Scientist: The target is a DUF2541 family protein from Rhodobacterales, or possibly one domain of it: MTRLTFSALILALLLPASQAAAAEDRRCRFELAIYTQSQPRKIRRSVVIDAERHKARVRVTRSGSWGADRQTLSNGIDVITFDTATTRETLRIRPTGHAQWDIQYKRPPAAKDHVKGYAGRCGDWRRKK

The starting design is a minibinder of 63 residues: MSEKFTDKEIEEIQKIMGKIAKKVKEKSKGNEDVMFELFDFFIKVFKEIEKINGKPIKYSEED

Backbone model:
């Protein structure tokens, strides 16, 4: 009986344990876009942040996903920072759930009027068990 | 039965929000807590308009 794949069984046992580590997630909705020149506008930007210790992953619905650094400041603000090809982006999430998203462009954007940030709210961190 | 906001009225409100944000940023010297509370208030205003109109405000996609 050599057809039994012990590797498949071992992989199945390892995967659940790895995913069950003390990971948290937080769901955010950003509903205001802030521009350099034009007035603020209503938007809909749904975000899920997965985090563990100093690392996070920022997932923007229908847009993309980025690995990020996480730091919790002494005043309780979570600061989550990541890079794209053209920007450095920073999320600041207050203990109240109030959230700010700032966009720093690495090169000047071609359009003089461009988005520089978002405002919204996040729910609580949910710990996976 | 309440009157609904027109698209023109909503645009006018957004322009006023822009003027308020510019002035508040100037007087608060860009204080992050002050500006965030203002932006959170703007979001609440949009939600009340949507409630009155019974439909979402037309939004821009942002990236």
């Amino acid at each position: 009986m050599t057809r039994l794949t012990f590797s498949a069984l071992i992989l199945a046992l390892l995967l659940p344990a790895s995913q069950a580590a003390a990971a948290e997630d937080r769901r955010c909705r950003f509903e205001l876009a802030i521009y350099t020149q034009s007035q603020p506008r209503k938007i809909r930007r749904s975000v899920v942040i997965d985090a563990e210790r100093h690392k996070a992953r920022v997932r923007v619905t229908r847009s993309g996903s980025w690995g990020a650094d996480r730091q919790t400041l002494s005043n309780g603000i979570d600061v989550i920072t990541f890079d794209t090809a053209t920007t450095r982006e920073t999320l600041r999430i207050r203990p109240t759930g109030h959230a700010q998203w700032d966009i720093q462009y690495k090169r000047p954007p071609a359009a003089k009027d461009h988005v520089k940030g978002y405002a919204g709210r996040c729910g609580d961190w949910r710990r996976k068990k | 039965m309440s009157e609904k906001f027109t698209d023109k009225e909503i645009e006018e409100i957004q322009k006023i929000m822009g003027k308020i944000a510019k002035k508040v940023k100037e007087k608060s010297k860009g204080n992050e807590d002050v500006m965030f509370e203002l932006f959170d208030f703007f979001i609440k205003v949009f939600k009340e308009i949507e409630k009155i109109n019974g439909k979402p405000i037309k939004y821009s996609e942002e990236d």

Where does it sit?

Colleague: Across a set of strands and the target's loop from Q39 to R44. The binder's second helix lays F39, F42, I43 and F46 around the target's L32, with salt bridges nearby. Its first helix reaches the target's Q39, and its tail runs past the target's I43 and R44. All the structures and changes in binding here are computed, and none is measured.

Scientist: What does G18P do, in the first helix?

Colleague: Predicted affinity is lower. G18 only grazes the target's Q39 and P40, and with proline there the model finds no reliable placement for the binder. Proline lacks a backbone NH, so it probably disturbs the helix.

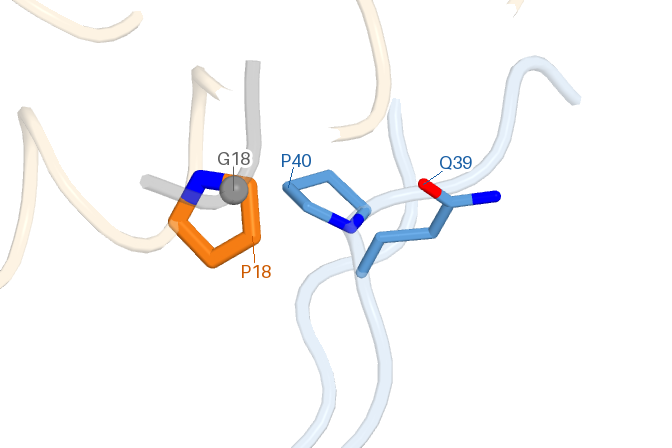
G18P beside the target's Q39 and P40, with the old side chain gray, the new one orange and target residues blue. In every panel, a dashed line is a polar contact in that particular model; the text follows the consensus of the predictions, so the two can differ.

Scientist: And S60A, in the tail?

Colleague: That design is far more likely to bind, by the model, and becomes the baseline. Serine merely brushes the target's Y35 and R41 to I43. Alanine rests against the target's R41 and makes a backbone hydrogen bond with its K42, while the binder's F46 also reaches R41. A small nonpolar side chain may let the tail settle closer, like an added strand.

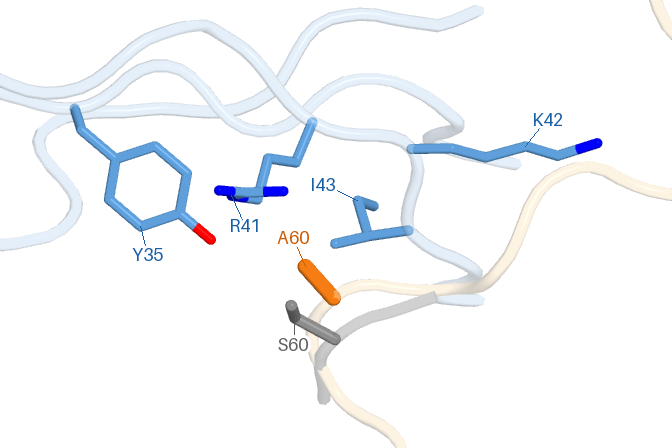
S60A with the target's Y35, R41, K42 and I43.

Scientist: What about Q14A, in the first helix?

Colleague: It ranks about level, so the baseline keeps Q14. Both side chains lie against the target's Q39. The tail gains backbone bonds to the target's R44 while the binder's F46 loses R41, and these shifts may cancel.

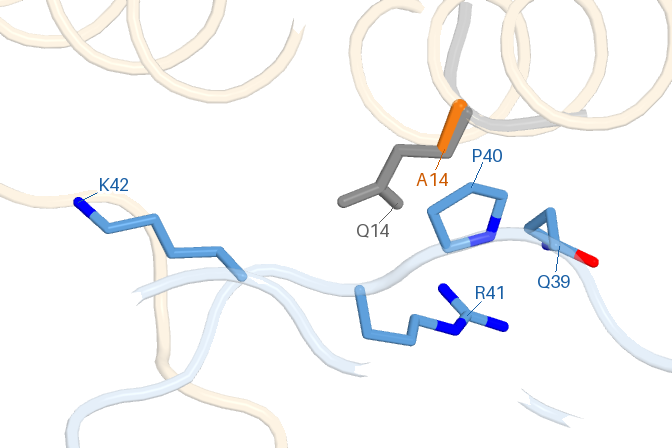
Q14A with the target's Q39 to K42.

Scientist: M17F, a turn further along?

Colleague: The calculation strongly disfavors it. Methionine hardly reaches the target's P40, whereas phenylalanine presses on it, and the binder's F46 loses the target's R41. A rigid ring may crowd a space that flexible methionine can fit.

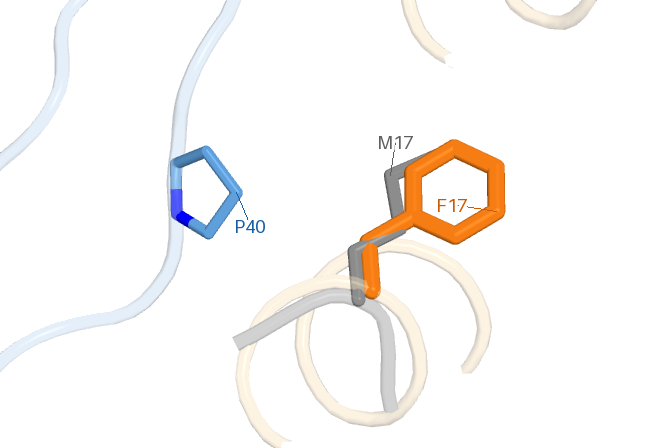
M17F beside the target's P40.

Scientist: How does Y59P fare, in the tail?

Colleague: It is a better predicted binder, and the new baseline. Tyrosine lies along the target's K42, I43 and R44; proline keeps the last two. The binder's E61 and D63 now bond backbone to backbone with R44, and its Q14 leaves Q39 for the backbone of K42. Proline restricts the chain, which may hold the tail in a shape suited to pairing.

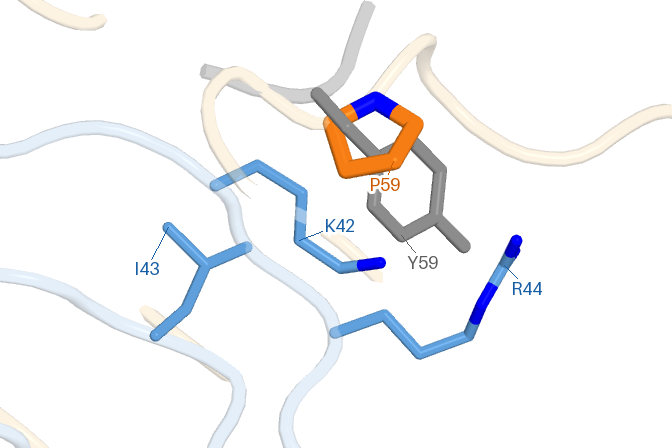
Y59P with the target's K42, I43 and R44.

Scientist: What happens with F39Y/F46D, both in the second helix?

Colleague: The pair ranks much lower. Y39 keeps phenylalanine's contacts with the target's L32, I34 and A119. D46 scarcely meets the target's L32 and K42 and loses R41, all of which F46 covers. I suspect the charge replacing a ring beside a leucine, though this design cannot separate the swaps.

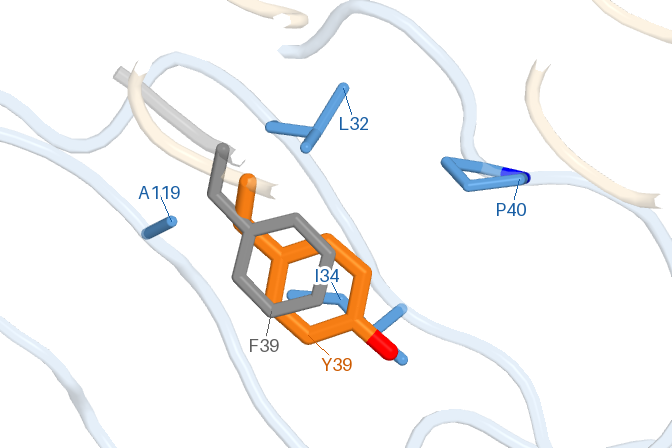
F39Y, from the F39Y/F46D design, with the target's L32, I34, P40 and A119.

Scientist: And F46W alone?

Colleague: By the model, it is less likely to bind. Tryptophan touches the same target residues, L32, R41 and K42, but the binder's Q14 loses its bond to the K42 backbone. The larger ring may nudge that loop.

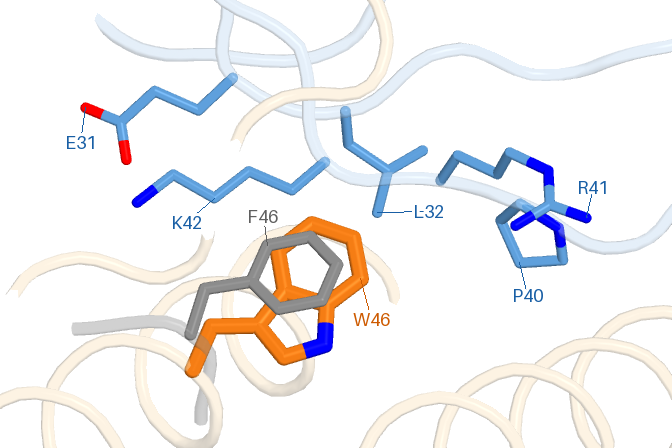
F46W with the target's E31, L32 and P40 to K42.

Scientist: F46L, then?

Colleague: This is a poorer predicted binder too. Leucine loses the target's R41 and only skims L32 and K42, and the bond from the binder's Q14 goes again. Being hydrophobic seems insufficient without phenylalanine's reach and flat face.

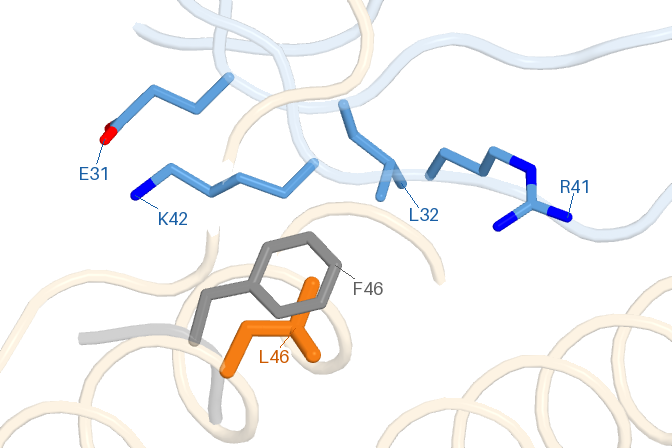
F46L with the target's E31, L32, R41 and K42.

Scientist: What about S2K/F39Y?

Colleague: Predicted affinity is higher, and both swaps enter the baseline. Position 2, near the binder's N terminus, has no lasting target contact as serine or lysine. Y39 keeps the target's L32, I34 and A119 and adds Q100, a polar neighbor that could suit a hydroxyl. That is a plausible source of the gain, but neither swap appears alone.

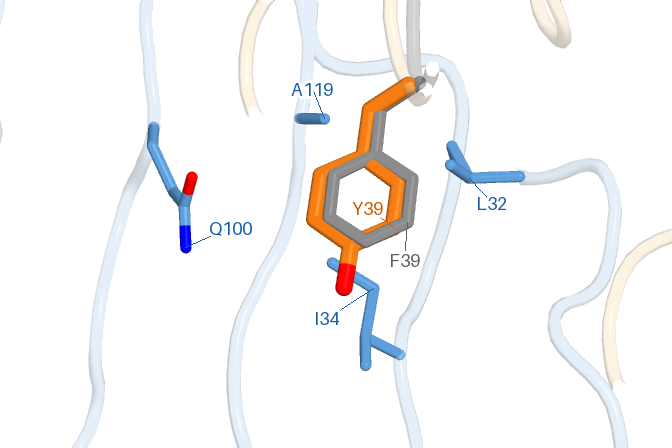
F39Y, from the S2K/F39Y design, with the target's L32, I34, Q100 and A119.

Scientist: What does Q14I do on this baseline?

Colleague: It ranks far lower. Isoleucine keeps the target's R41 and adds Q39, but cannot hydrogen bond to the K42 backbone. The binder's E11 and K15 both lose Q39, and its Y39 loses A119. Since alanine is tolerated earlier, the trouble may be bulky nonpolar branching that displaces neighbors.

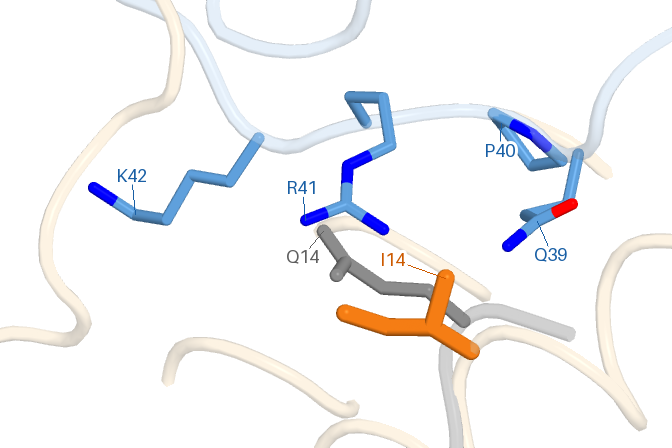
Q14I with the target's Q39 to K42.

Scientist: And Q14I/E32D, adding a swap in the second helix?

Colleague: Again the design is much less likely to bind, by the model. I14 makes the same contacts, and the binder's E11 and K15 again let go of Q39. D32, like E32, is only just within reach of the target's R92 and R94. Q14I alone is enough for a large drop, and E32D does not rescue it.

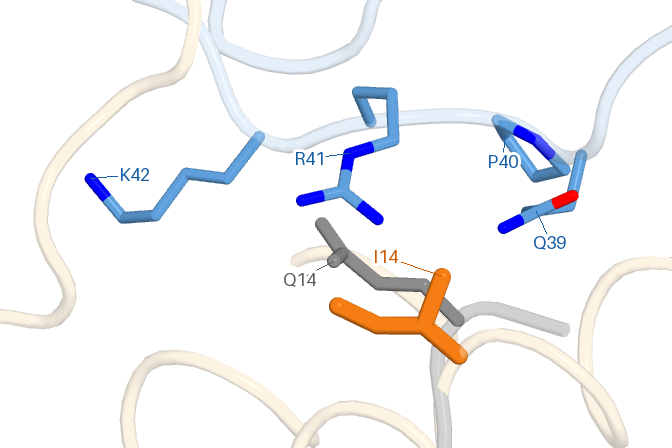
Q14I, from the Q14I/E32D design, with the target's Q39 to K42.

Scientist: How about G18W?

Colleague: Predicted affinity is essentially unchanged, so glycine stays. Where glycine grazes the target's P40, tryptophan spreads over Q37 to P40, while the binder's Q14 trades its K42 bond for contact with Q39. There is apparently room for bulk, with no net benefit.

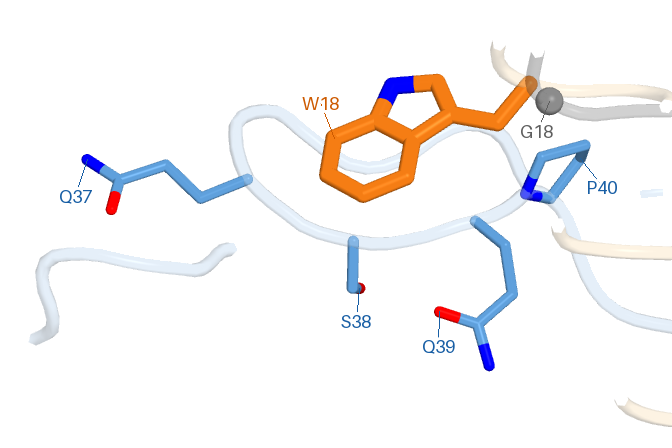
G18W with the target's Q37 to P40.

Scientist: D40A, in the second helix?

Colleague: The calculation is about neutral, and D40 stays. Alanine still touches the target's H98 but gives up the hydrogen bond to it and the salt bridge to R121. The binder's K44 also stops sitting near R121, and relief of that repulsion may offset the loss.

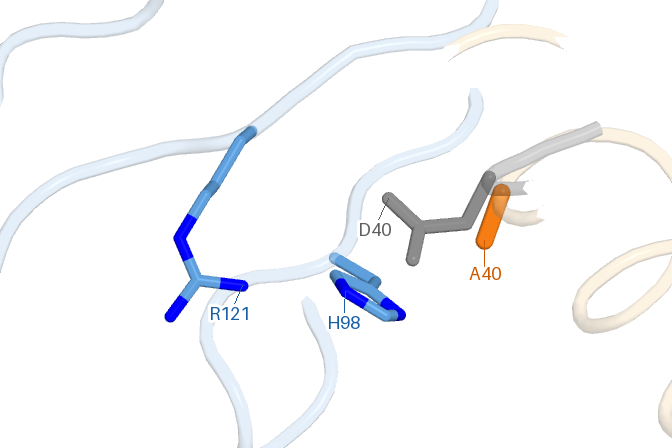
D40A with the target's H98 and R121.

Scientist: What does E32D do by itself?

Colleague: It ranks about the same and is not carried forward. Glutamate is marginal to the target's R92 and R94, while aspartate forms a salt bridge with R92. At the edge of the site, water probably competes for both charges, leaving the bridge worth little.

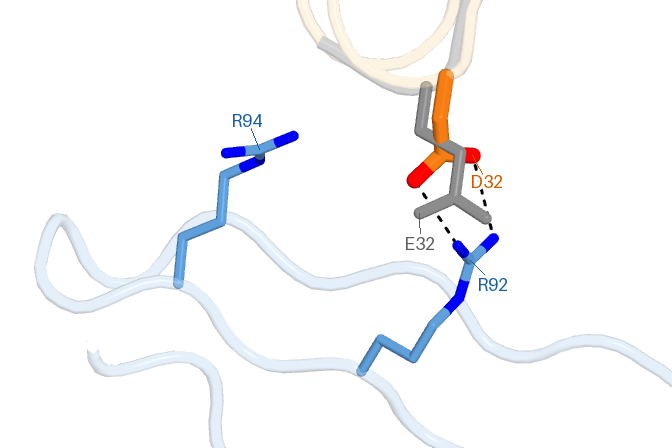
E32D with the target's R92 and R94.

Scientist: And Q14K/I43F, one swap in each helix?

Colleague: That is a far poorer predicted binder. In the baseline, Q14 meets the target's R41 and K42, and the binder's I43 sits on E31, L32 and A119. The new design has no trustworthy pose, so there are no contacts to compare. Lysine could be repelled by the basic loop, or phenylalanine could overfill its space; either or both may be responsible.

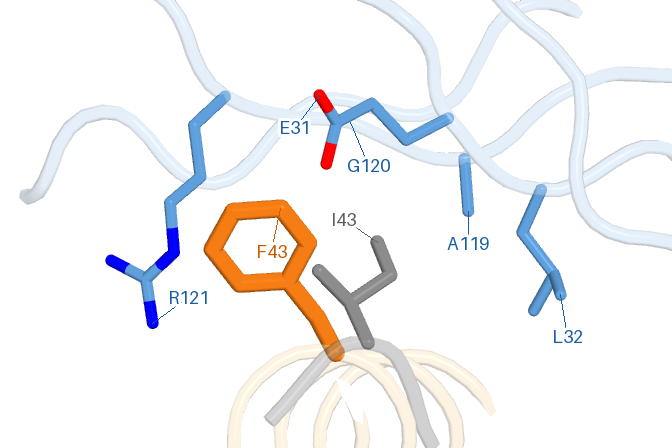
I43F, from the Q14K/I43F design, with the target's E31, L32 and A119 to R121.

Scientist: What about E62R, in the tail?

Colleague: Predicted affinity falls sharply. E62 forms a salt bridge with the target's R44, whereas arginine ends up just brushing V115. The binder's E61 also loses the target's Y35, I43 and R44. Reversing the charge likely pushes this stretch of tail off the basic surface.

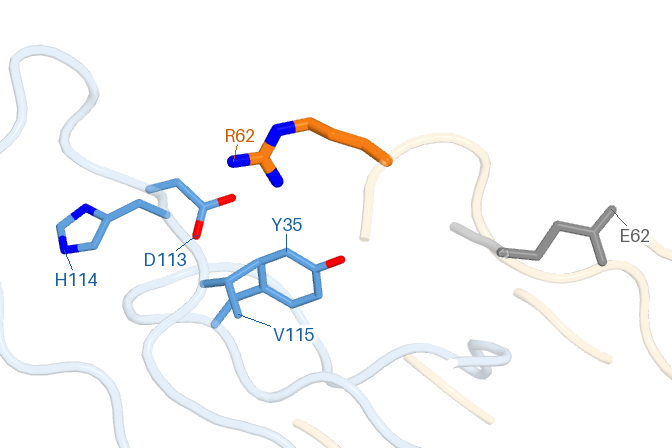
E62R, with the old binder laid onto the new pose, beside the target's Y35 and D113 to V115.

Scientist: How does Q14T compare?

Colleague: It is about as likely to bind as the baseline, by the model, so Q14 remains. Threonine gives up the target's R41 and K42 but nestles against Q39 and hydrogen bonds to it. The K42 bond therefore looks dispensable. Threonine branches like isoleucine, so its smaller size or its hydroxyl may be why it is tolerated.

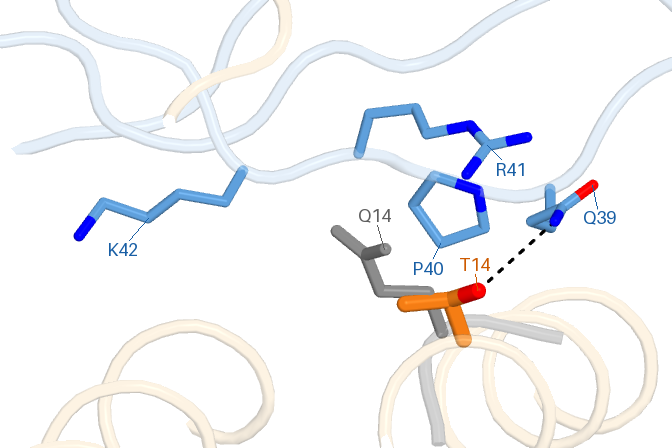
Q14T with the target's Q39 to K42.

Scientist: And K15R/E32F?

Colleague: The calculation disfavors the pair. In the first helix, K15 leans on the target's Q39, which arginine hardly touches. F32 loses even glutamate's faint contact with the target's R92 and R94, and the binder's E61 loses a hydrogen bond to Y118. Neither new side chain finds a partner, but their shares of the drop are unclear.

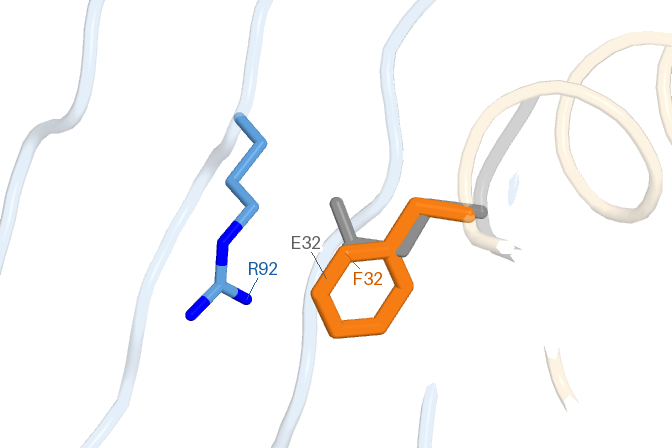
E32F, from the K15R/E32F design, with the target's R92.

Scientist: What does F46Y do?

Colleague: It ranks far below the baseline. Tyrosine keeps the target's L32 and K42, loses R41 and hydrogen bonds to the P40 backbone. Meanwhile the binder's Q14, K15 and E61 lose contacts with K42, Q39 and Y35, respectively. Accommodating the hydroxyl may shift the fit along the loop, costing more than the new bond returns.

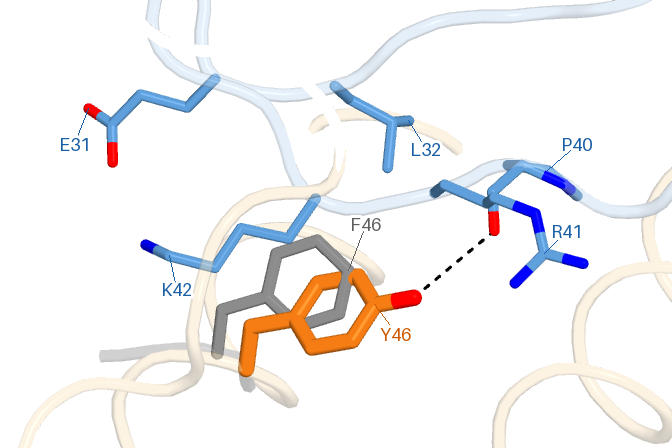
F46Y with the target's E31, L32 and P40 to K42.

Scientist: So which design is best overall?

Colleague: The one carrying S2K/F39Y/Y59P/S60A, a far better predicted binder than the start, with a confidently modelled interface: MKEKFTDKEIEEIQKIMGKIAKKVKEKSKGNEDVMFELYDFFIKVFKEIEKINGKPIKPAEED

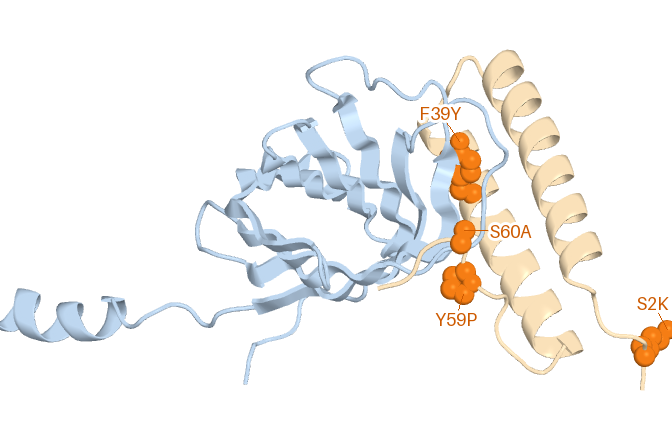
The whole final complex, with the target pale blue, the binder pale orange and side chains that differ from the start as orange spheres.

Scientist: What does this target want from a binder?

Colleague: The predictions favor a hydrophobic helix face over the target's L32, I34 and A119, built from the binder's Y39, F42, I43 and F46. Position 46 looks exacting, with phenylalanine ahead of tryptophan, leucine and tyrosine. Tyrosine at 39 is supported only together with K2.

They also favor a tail that pairs its backbone with the target's K42 to S46. That means proline at 59, a small alanine at 60 and an acid at 62 facing the target's R44, with the binder's E61 and D63 adding hydrogen bonds. By contrast, making a salt bridge at 32 or removing one at 40 changes little.

In the first helix, the model accepts glutamine, threonine or alanine at 14, and glycine or tryptophan at 18. It argues against isoleucine at 14, phenylalanine at 17 and proline at 18, and against arginine at 62 in the tail. Near the target's Q39 to R44 loop, added contacts do not look worthwhile when they unsettle those already there.